An aspartate on an exposed helix sits at the middle of this site on a Spirochaetaceae chorismate mutase, with several glutamates nearby and loops alongside. The binder is a nanobody, and residues are numbered sequentially along each chain. Every structure and every effect on binding described here is computed rather than measured.

Target sequence: MVTAVRGATTVEFDTESDTIDRVLELVDNLFESNKLEEFNIISIIFSVTDDLVAINPAAALRAKGGYGDYPLFCTQEPKSIGALKQAIRVLITWNGDGTKGIPCYLHNAKVLRPDLV

Starting nanobody: QVQLQESGGGLVQAGGSLRLSCAASGGTISTYAMGWFRQAPGKEREFVAASSRSGVLTYYADSVRGRFTISRDNAKNTVYLEMNSLKPEDTAVYYCAAGKYVSEDNLGEESFDFWGQGTQVTVSS

Modelled complex:
């Protein structure tokens, strides 16, 4: 059964190293919380705010060689007044068992889901 | 199947330091969470430290926090445990372990599928 989950984080400094660490932290948490199996992954889609230019989040995900060969895509987050700055969002889609996905919101991105404590 | 072999154990005086290594073969550690456990004579095996698959998230037992550091080198297929300020109560056989996932609430032996044979650490007073 196709299942999907969202997550988000922020980057403190627009550098390769901060972006790599924050993307890996976010995806590590999503894989752990949802017990994701590499062979079940359909796709991972990122969006990034226009104030982050140091490294593509898809490249950041693979920087330490821990994540496998499945479709990755990255798009730009729509601009809007008052929107969260320096944010990276992710959508992971996989073949699951019907269990609802467990989202992950980290650092300043927690303001996007204040209902998740 | 990944196979794990620890090294770097030995006899050390209290207050001293050791670095344990865990070399993996037959598979890569890059898709595994890695952990260290220890077992003193007559006691149950207990959690020491763990690293998420990327190495960005690390976890420590309270008894070793601030003294031990787990790290990994996925390119060398090796995980390390730097042990500083060693105490006699750190004397144990230390085991390296690999599993799919670790989290703050999921650090028990059941989270790990593959285990090394262990290396002895003895801390004299």
């Amino acid at each position: 059964m196709v299942t999907a989950v969202r997550g988000a984080t922020t980057v403190e400094f627009d550098t390769e190293s901060d972006t790599i660490d924050r993307v890996l932290e976010l995806v590590d948490n999503l894989f752990e919380s949802n017990k994701l199996e590499e062979f079940n992954i359909i796709s991972i889609i990122f969006s990034v705010t226009d104030d982050l230019v140091a490294i593509n989040p898809a490249a950041a995900l693979r920087a330490k060689g821990g994540y496998g060969d499945y479709p990755l895509f990255c798009t730009q987050e729509p601009k809007s007044i008052g929107a969260l700055k320096q944010a990276i969002r992710v959508l992971i889609t996989w073949n699951g068992d019907g269990t609802k996905g467990i989202p992950c919101y980290l650092h300043n991105a927690k303001v996007l889901r204040p209902d998740l404590v | 199947q990944v196979q794990l072999q620890e090294s770097g154990g030995g006899l050390v005086q209290a207050g001293g330091s050791l670095r344990l290594s865990c070399a993996a073969s037959g598979g890569t550690i890059s898709t595994y969470a890695m952990g260290w456990f220890r077992q003193a004579p007559g006691k149950e095996r207990e959690f020491v430290a763990a690293s998420s698959r990327s190495g960005v998230l690390t976890y420590y037992a309270d008894s070793v926090r601030g003294r031990f550091t787990i790290s990994r080198d996925n390119a060398k297929n090796t995980v390390y445990l730097e042990m500083n300020s060693l105490k006699p109560e750190d004397t144990a056989v230390y085991y390296c372990a690999a599993g799919k996932y670790v989290s703050e609430d999921n650090l028990g032996e059941e989270s790990f599928d593959f285990w090394g044979q262990g290396t002895q650490v003895t801390v004299s007073s």

Each round makes one swap in the parent sequence, the best nanobody so far.

## Round 1: S54Y

Problem: What does S54Y, in CDR2, do to predicted binding?

Solution: It is greatly reduced. Ser54 rests against the target's Leu24 and hydrogen-bonds to Asp28, the central aspartate, whereas the tyrosine variant cannot be placed with confidence. The ring is probably too large for this spot.

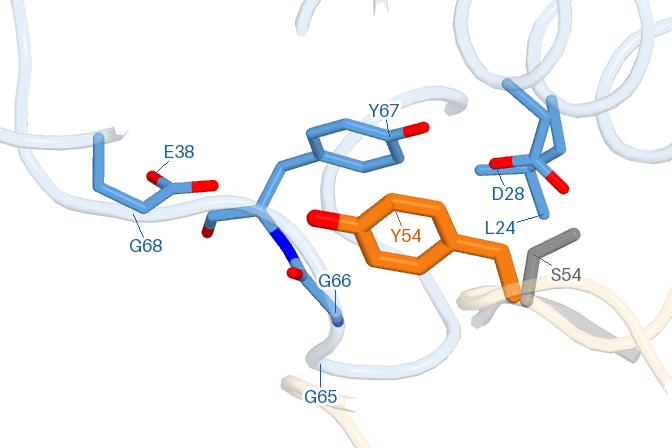
S54Y overlaid on the parent's pose, with the old side chain gray, the new one orange, and target residues including Leu24, Asp28 and Tyr67 blue. The close-ups each come from a single predicted structure, whose polar contacts are dashed; some don't hold up in repeat predictions, and the text doesn't count them.

## Round 2: V102L

Problem: V102L lengthens a hydrophobic side chain in CDR3. How does it fare?

Solution: The swap is predicted to be neutral and is not kept. Val102 hydrogen-bonds through its backbone to the target's Glu32, which leucine only grazes. Nearby, the binder's Tyr101 trades packing on target Phe31 and Glu32 for a hydrogen bond to Glu37, and binder Ser52 gains packing on target Asp28. These changes may cancel.

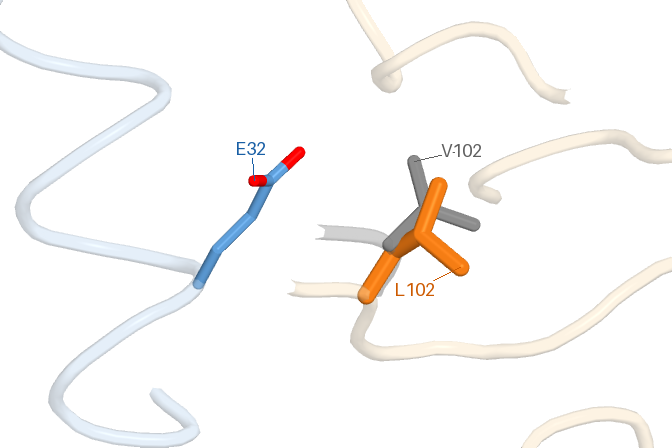
V102L beside the target's Glu32.

## Round 3: E104S

Problem: What follows when E104S removes a negative charge from CDR3?

Solution: Predicted binding is improved, and this variant becomes the parent sequence. Neither residue holds a steady contact with the target, though the binder's Arg53 gains packing against target Phe31. Weaker repulsion from the acidic site is a plausible reason, but no direct contact explains the gain.

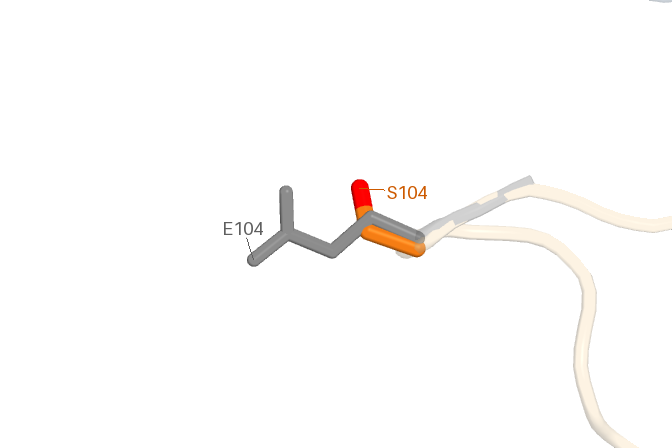
E104S, with no target residue near enough to draw.

## Round 4: T31D

Problem: T31D puts an acid in CDR1. Where does it finish?

Solution: It comes out far behind in the prediction. Thr31 lightly touches the target's Glu38 and Gly66, and with aspartate no reliable pose emerges. The new carboxylate likely repels that glutamate.

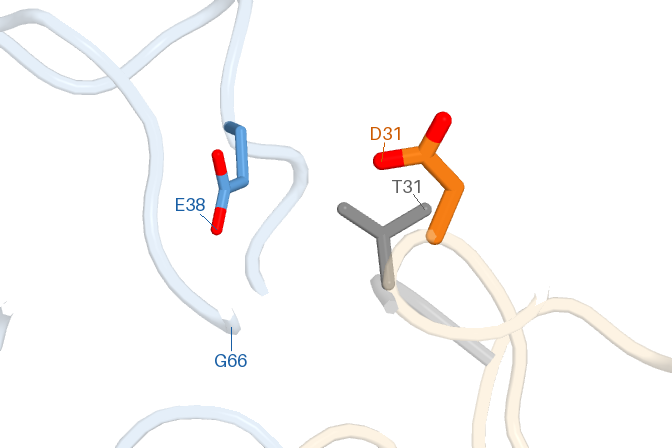
T31D near the target's Glu38 and Gly66.

## Round 5: V102A

Problem: What is the effect of trimming a CDR3 side chain with V102A?

Solution: Predicted binding is essentially unchanged, so valine stays. Both residues only brush the target's Glu32. The binder's Tyr59 gains a hydrogen bond to that glutamate, while its Tyr101 loses packing on target Phe31 and Glu32. With leucine also neutral, the side chain at 102 seems to contribute little.

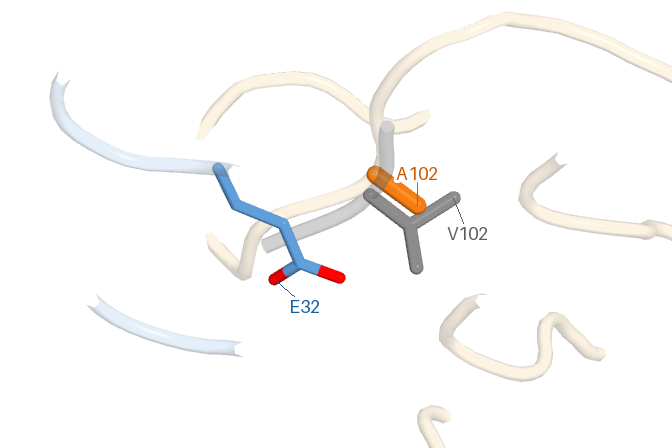
V102A beside the target's Glu32.

## Round 6: R53K

Problem: R53K exchanges one positive residue for another in CDR2. How do they compare?

Solution: Lysine is far inferior by the score. Arg53 packs against the target's Phe31 and Tyr67, forms a salt bridge with Glu38 and hydrogen-bonds to the Gly66 backbone. The lysine variant has no dependable pose, suggesting that charge alone cannot replace arginine's flat, hydrogen-bonding guanidinium group.

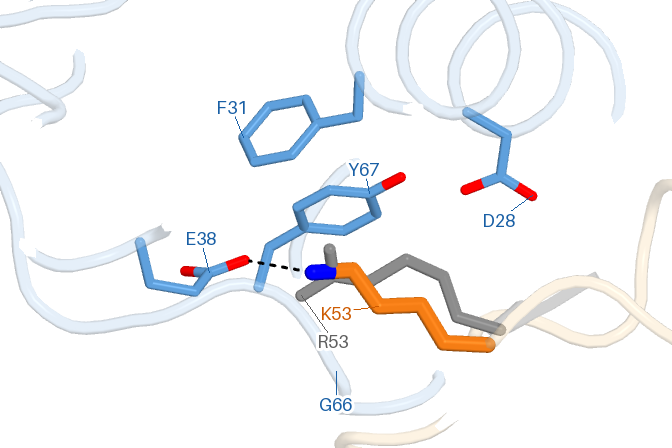
R53K among the target's Asp28, Phe31, Glu38, Gly66 and Tyr67.

## Round 7: R53N

Problem: How does R53N, a neutral amide at the same position, perform?

Solution: It is predicted to be strongly deleterious, leaving the pose uncertain. Asparagine cannot form the salt bridge to the target's Glu38 and is probably too short to reproduce arginine's aromatic packing.

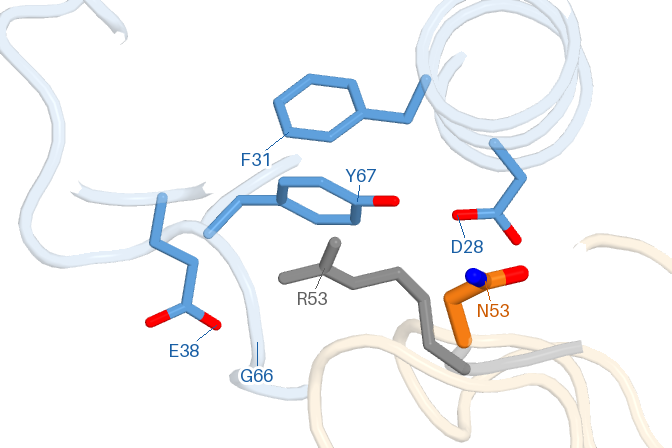
R53N among the target's Asp28, Phe31, Glu38, Gly66 and Tyr67.

## Round 8: G55F

Problem: G55F adds an aromatic ring to CDR2. What happens?

Solution: Predicted binding is sharply reduced. Gly55 makes only glancing contact with the target's Asp28, so lost contacts do not explain why the variant lacks a convincing pose. The loop may need glycine's backbone flexibility to turn here.

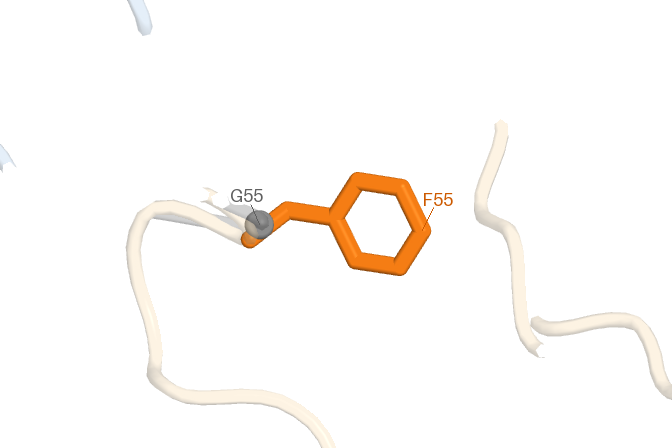
G55F, with no target residue within drawing range.

## Round 9: L57Q

Problem: What comes of making a CDR2 side chain polar with L57Q?

Solution: The variant comes out far behind in the prediction and cannot be placed reliably. Leu57 only skims the target's Glu25, Asp28 and Asn29, too little to explain so large a loss. It may shelter neighboring hydrogen bonds or support the loop.

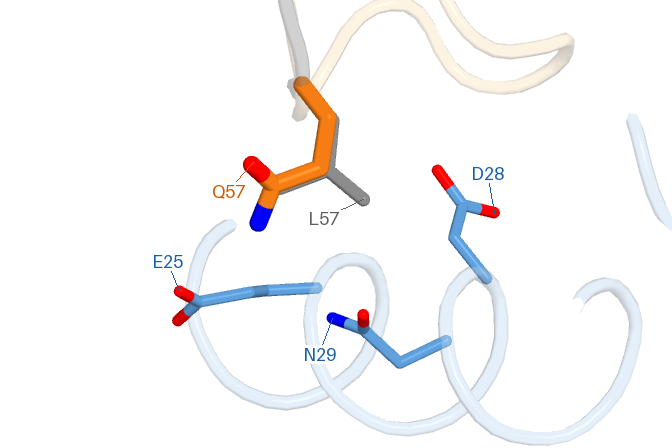
L57Q overlaid on the parent's pose, near the target's Glu25, Asp28 and Asn29.

## Round 10: S103Y

Problem: S103Y replaces a CDR3 serine with tyrosine. What is the result?

Solution: The swap is predicted to be highly deleterious. Ser103 lies against the target's Glu32 and hydrogen-bonds to it, while tyrosine yields no trustworthy pose. Both carry a hydroxyl, but the ring probably does not fit so close to the helix.

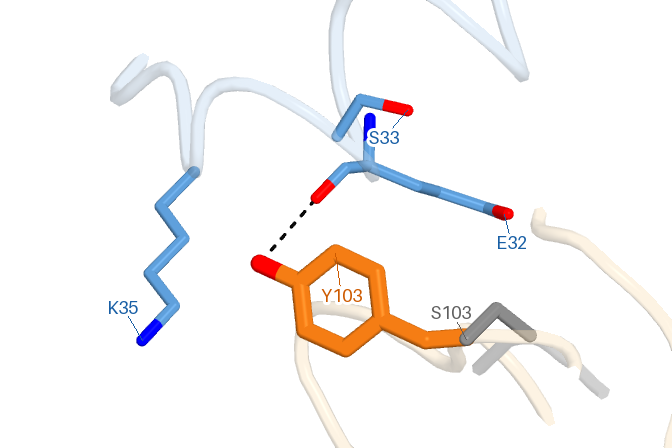
S103Y with the target's Glu32, Ser33 and Lys35.

## Round 11: Y101H

Problem: How does a smaller CDR3 ring, from Y101H, compare with the parent sequence?

Solution: It is superior by the score and is carried forward. Tyr101 contacts the target's Phe31, Glu32 and Lys35 and hydrogen-bonds to the Leu36 backbone; histidine keeps only the Lys35 packing. The binder's Tyr59 gains a hydrogen bond to target Glu32, but that also appears with the neutral V102A. The contacts therefore do not clearly explain the gain.

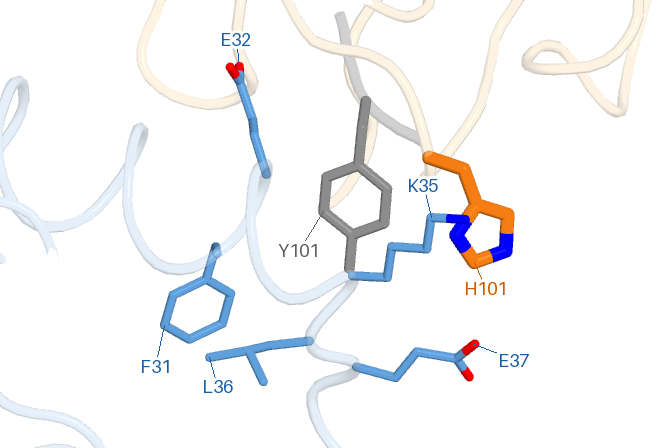
Y101H with the target's Phe31, Glu32, Lys35, Leu36 and Glu37.

## Round 12: S52L

Problem: S52L brings a hydrophobic side chain into CDR2. How does predicted binding respond?

Solution: It is greatly reduced, and the pose becomes uncertain. Ser52 nestles against the target's Asp28 and hydrogen-bonds to it. Leucine has no hydroxyl to offer and likely crowds the carboxylate.

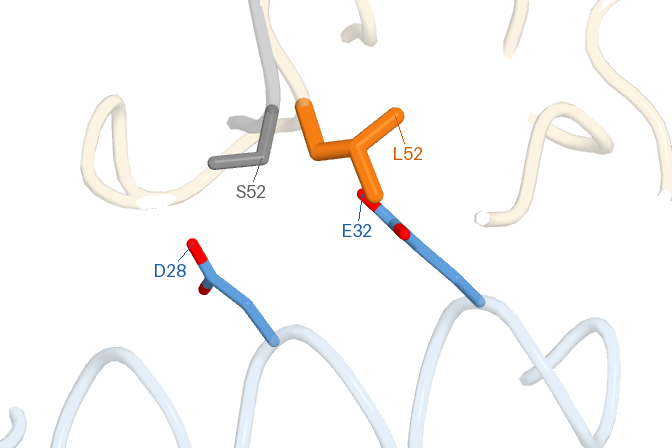
S52L overlaid on the parent's pose, beside the target's Asp28 and Glu32.

## Round 13: L57S

Problem: What does a small polar residue do in CDR2 with L57S?

Solution: The variant is far inferior by the score. In this parent sequence, Leu57 leans on the target's Asp28 and Asn29; serine gives no reliable placement. Since glutamine also loses, hydrophobic bulk seems to matter here.

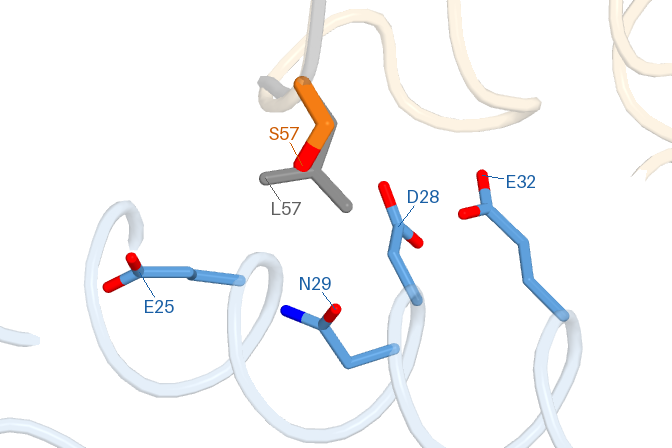
L57S overlaid on the parent's pose, near the target's Glu25, Asp28, Asn29 and Glu32.

## Round 14: T31S

Problem: T31S removes a methyl group from CDR1. What changes?

Solution: Predicted binding is reduced, though less severely than with T31D. Thr31 now packs against the target's Glu38, whereas serine makes no lasting contact. The binder's Arg53 also loses its packing on target Phe31, so the methyl may help organize this corner of the interface.

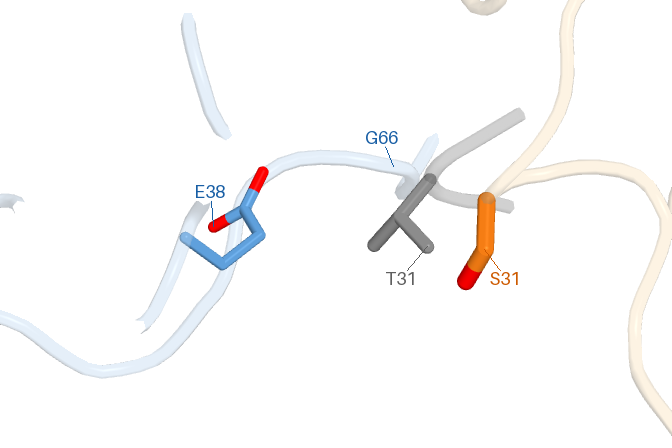
T31S near the target's Glu38 and Gly66.

## Round 15: S52E

Problem: How does S52E, a charged swap in CDR2, fare?

Solution: It comes out far behind in the prediction, without a credible pose. Glutamate replaces the hydroxyl bonded to the target's Asp28 with a like charge. Repulsion is likely, and the leucine result suggests that size matters too.

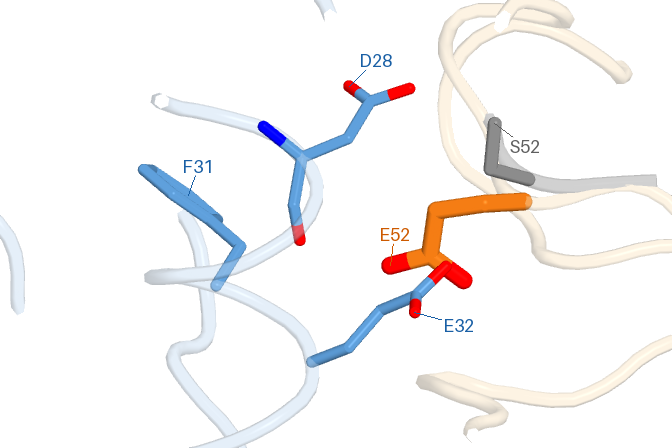
S52E overlaid on the parent's pose, by the target's Asp28, Phe31 and Glu32.

## Round 16: S103Y

Problem: What does S103Y do now that CDR3 carries His101?

Solution: It is again predicted to be strongly deleterious, with no dependable pose. Ser103 now only grazes the target's Glu32, so tyrosine's bulk is a likelier cause than a lost hydrogen bond.

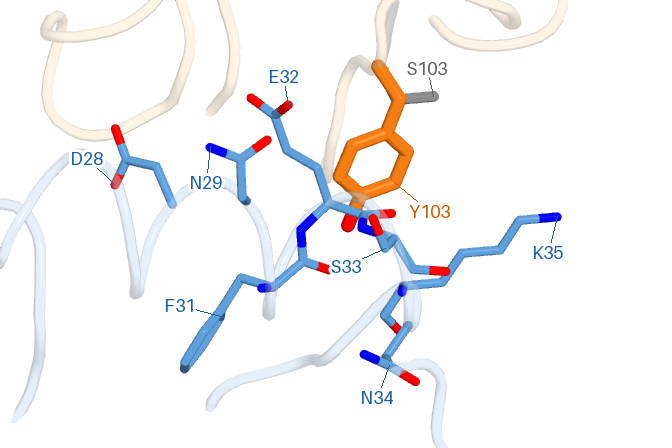
S103Y overlaid on the parent's pose, with target residues including Phe31, Glu32, Ser33 and Lys35.

## Round 17: H101E

Problem: H101E trades a CDR3 ring for a carboxylate. What is the outcome?

Solution: Predicted binding is steeply reduced. His101 rests on the target's Lys35, and the glutamate variant cannot be positioned confidently. Pairing with that lysine might seem attractive, but repulsion from the target's Glu32 and Glu37, or loss of the ring, may outweigh it.

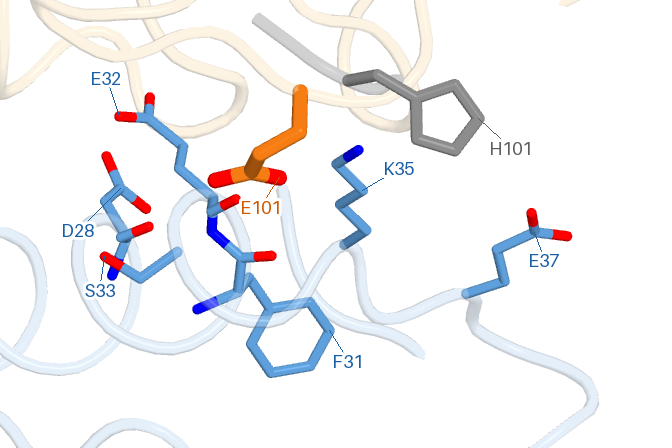
H101E overlaid on the parent's pose, with target residues including Glu32, Lys35 and Glu37.

## Round 18: S30N

Problem: Where does S30N, which adds an amide to CDR1, place the design?

Solution: It comes out ahead in the prediction and is kept. In the parent sequence, Ser30 scarcely reaches the target's Gly65 and Gly66. Asparagine packs against Gly65 and hydrogen-bonds to its backbone, probably because the longer side chain better spans the gap to this exposed loop.

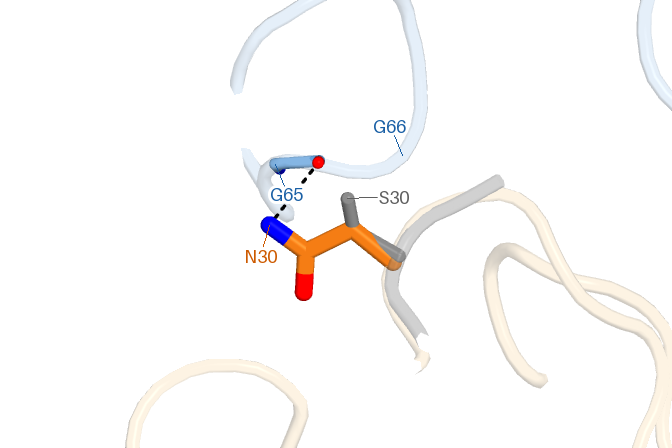
S30N beside the target's Gly65 and Gly66.

## What this target wants

The best design carries E104S, Y101H and S30N. Its predicted binding is greatly improved over the start, and its interface is modelled with moderate confidence.

Final nanobody: QVQLQESGGGLVQAGGSLRLSCAASGGTINTYAMGWFRQAPGKEREFVAASSRSGVLTYYADSVRGRFTISRDNAKNTVYLEMNSLKPEDTAVYYCAAGKHVSSDNLGEESFDFWGQGTQVTVSS

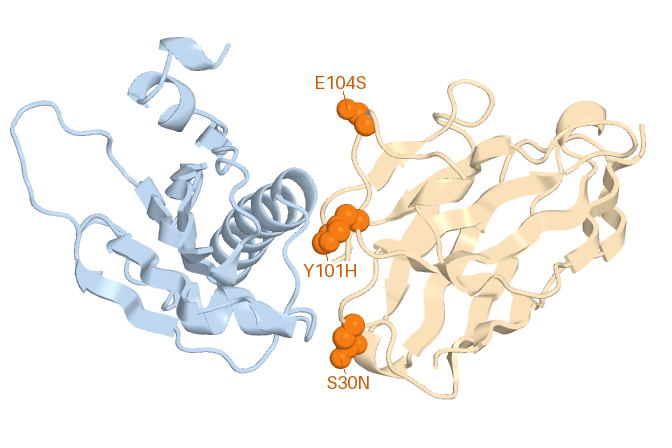
The whole final complex, with the target pale blue, the binder pale orange, and the S30N, Y101H and E104S side chains as orange spheres.

The predictions favor an interface carried by CDR2. Small hydroxyl side chains at binder positions 52 and 54 bond to the target's Asp28, and arginine at 53 links the target's Glu38, Phe31, Gly66 and Tyr67. Glycine is preferred at binder position 55 and hydrophobic leucine at 57. The binder's Val56, Tyr59 and framework Asn74 also make contacts, but no round tests them.

In CDR1, the predictions favor asparagine at 30 to reach the target's glycine loop and threonine at 31 against target Glu38. In CDR3, they favor histidine at 101 against target Lys35 and uncharged serine at 104, while 102 accepts alanine, valine or leucine.

They disfavor acids at binder positions 31, 52 and 101, bulky residues at 52, 54, 55 and 103, polar replacements at 57, and even the seemingly conservative lysine at 53.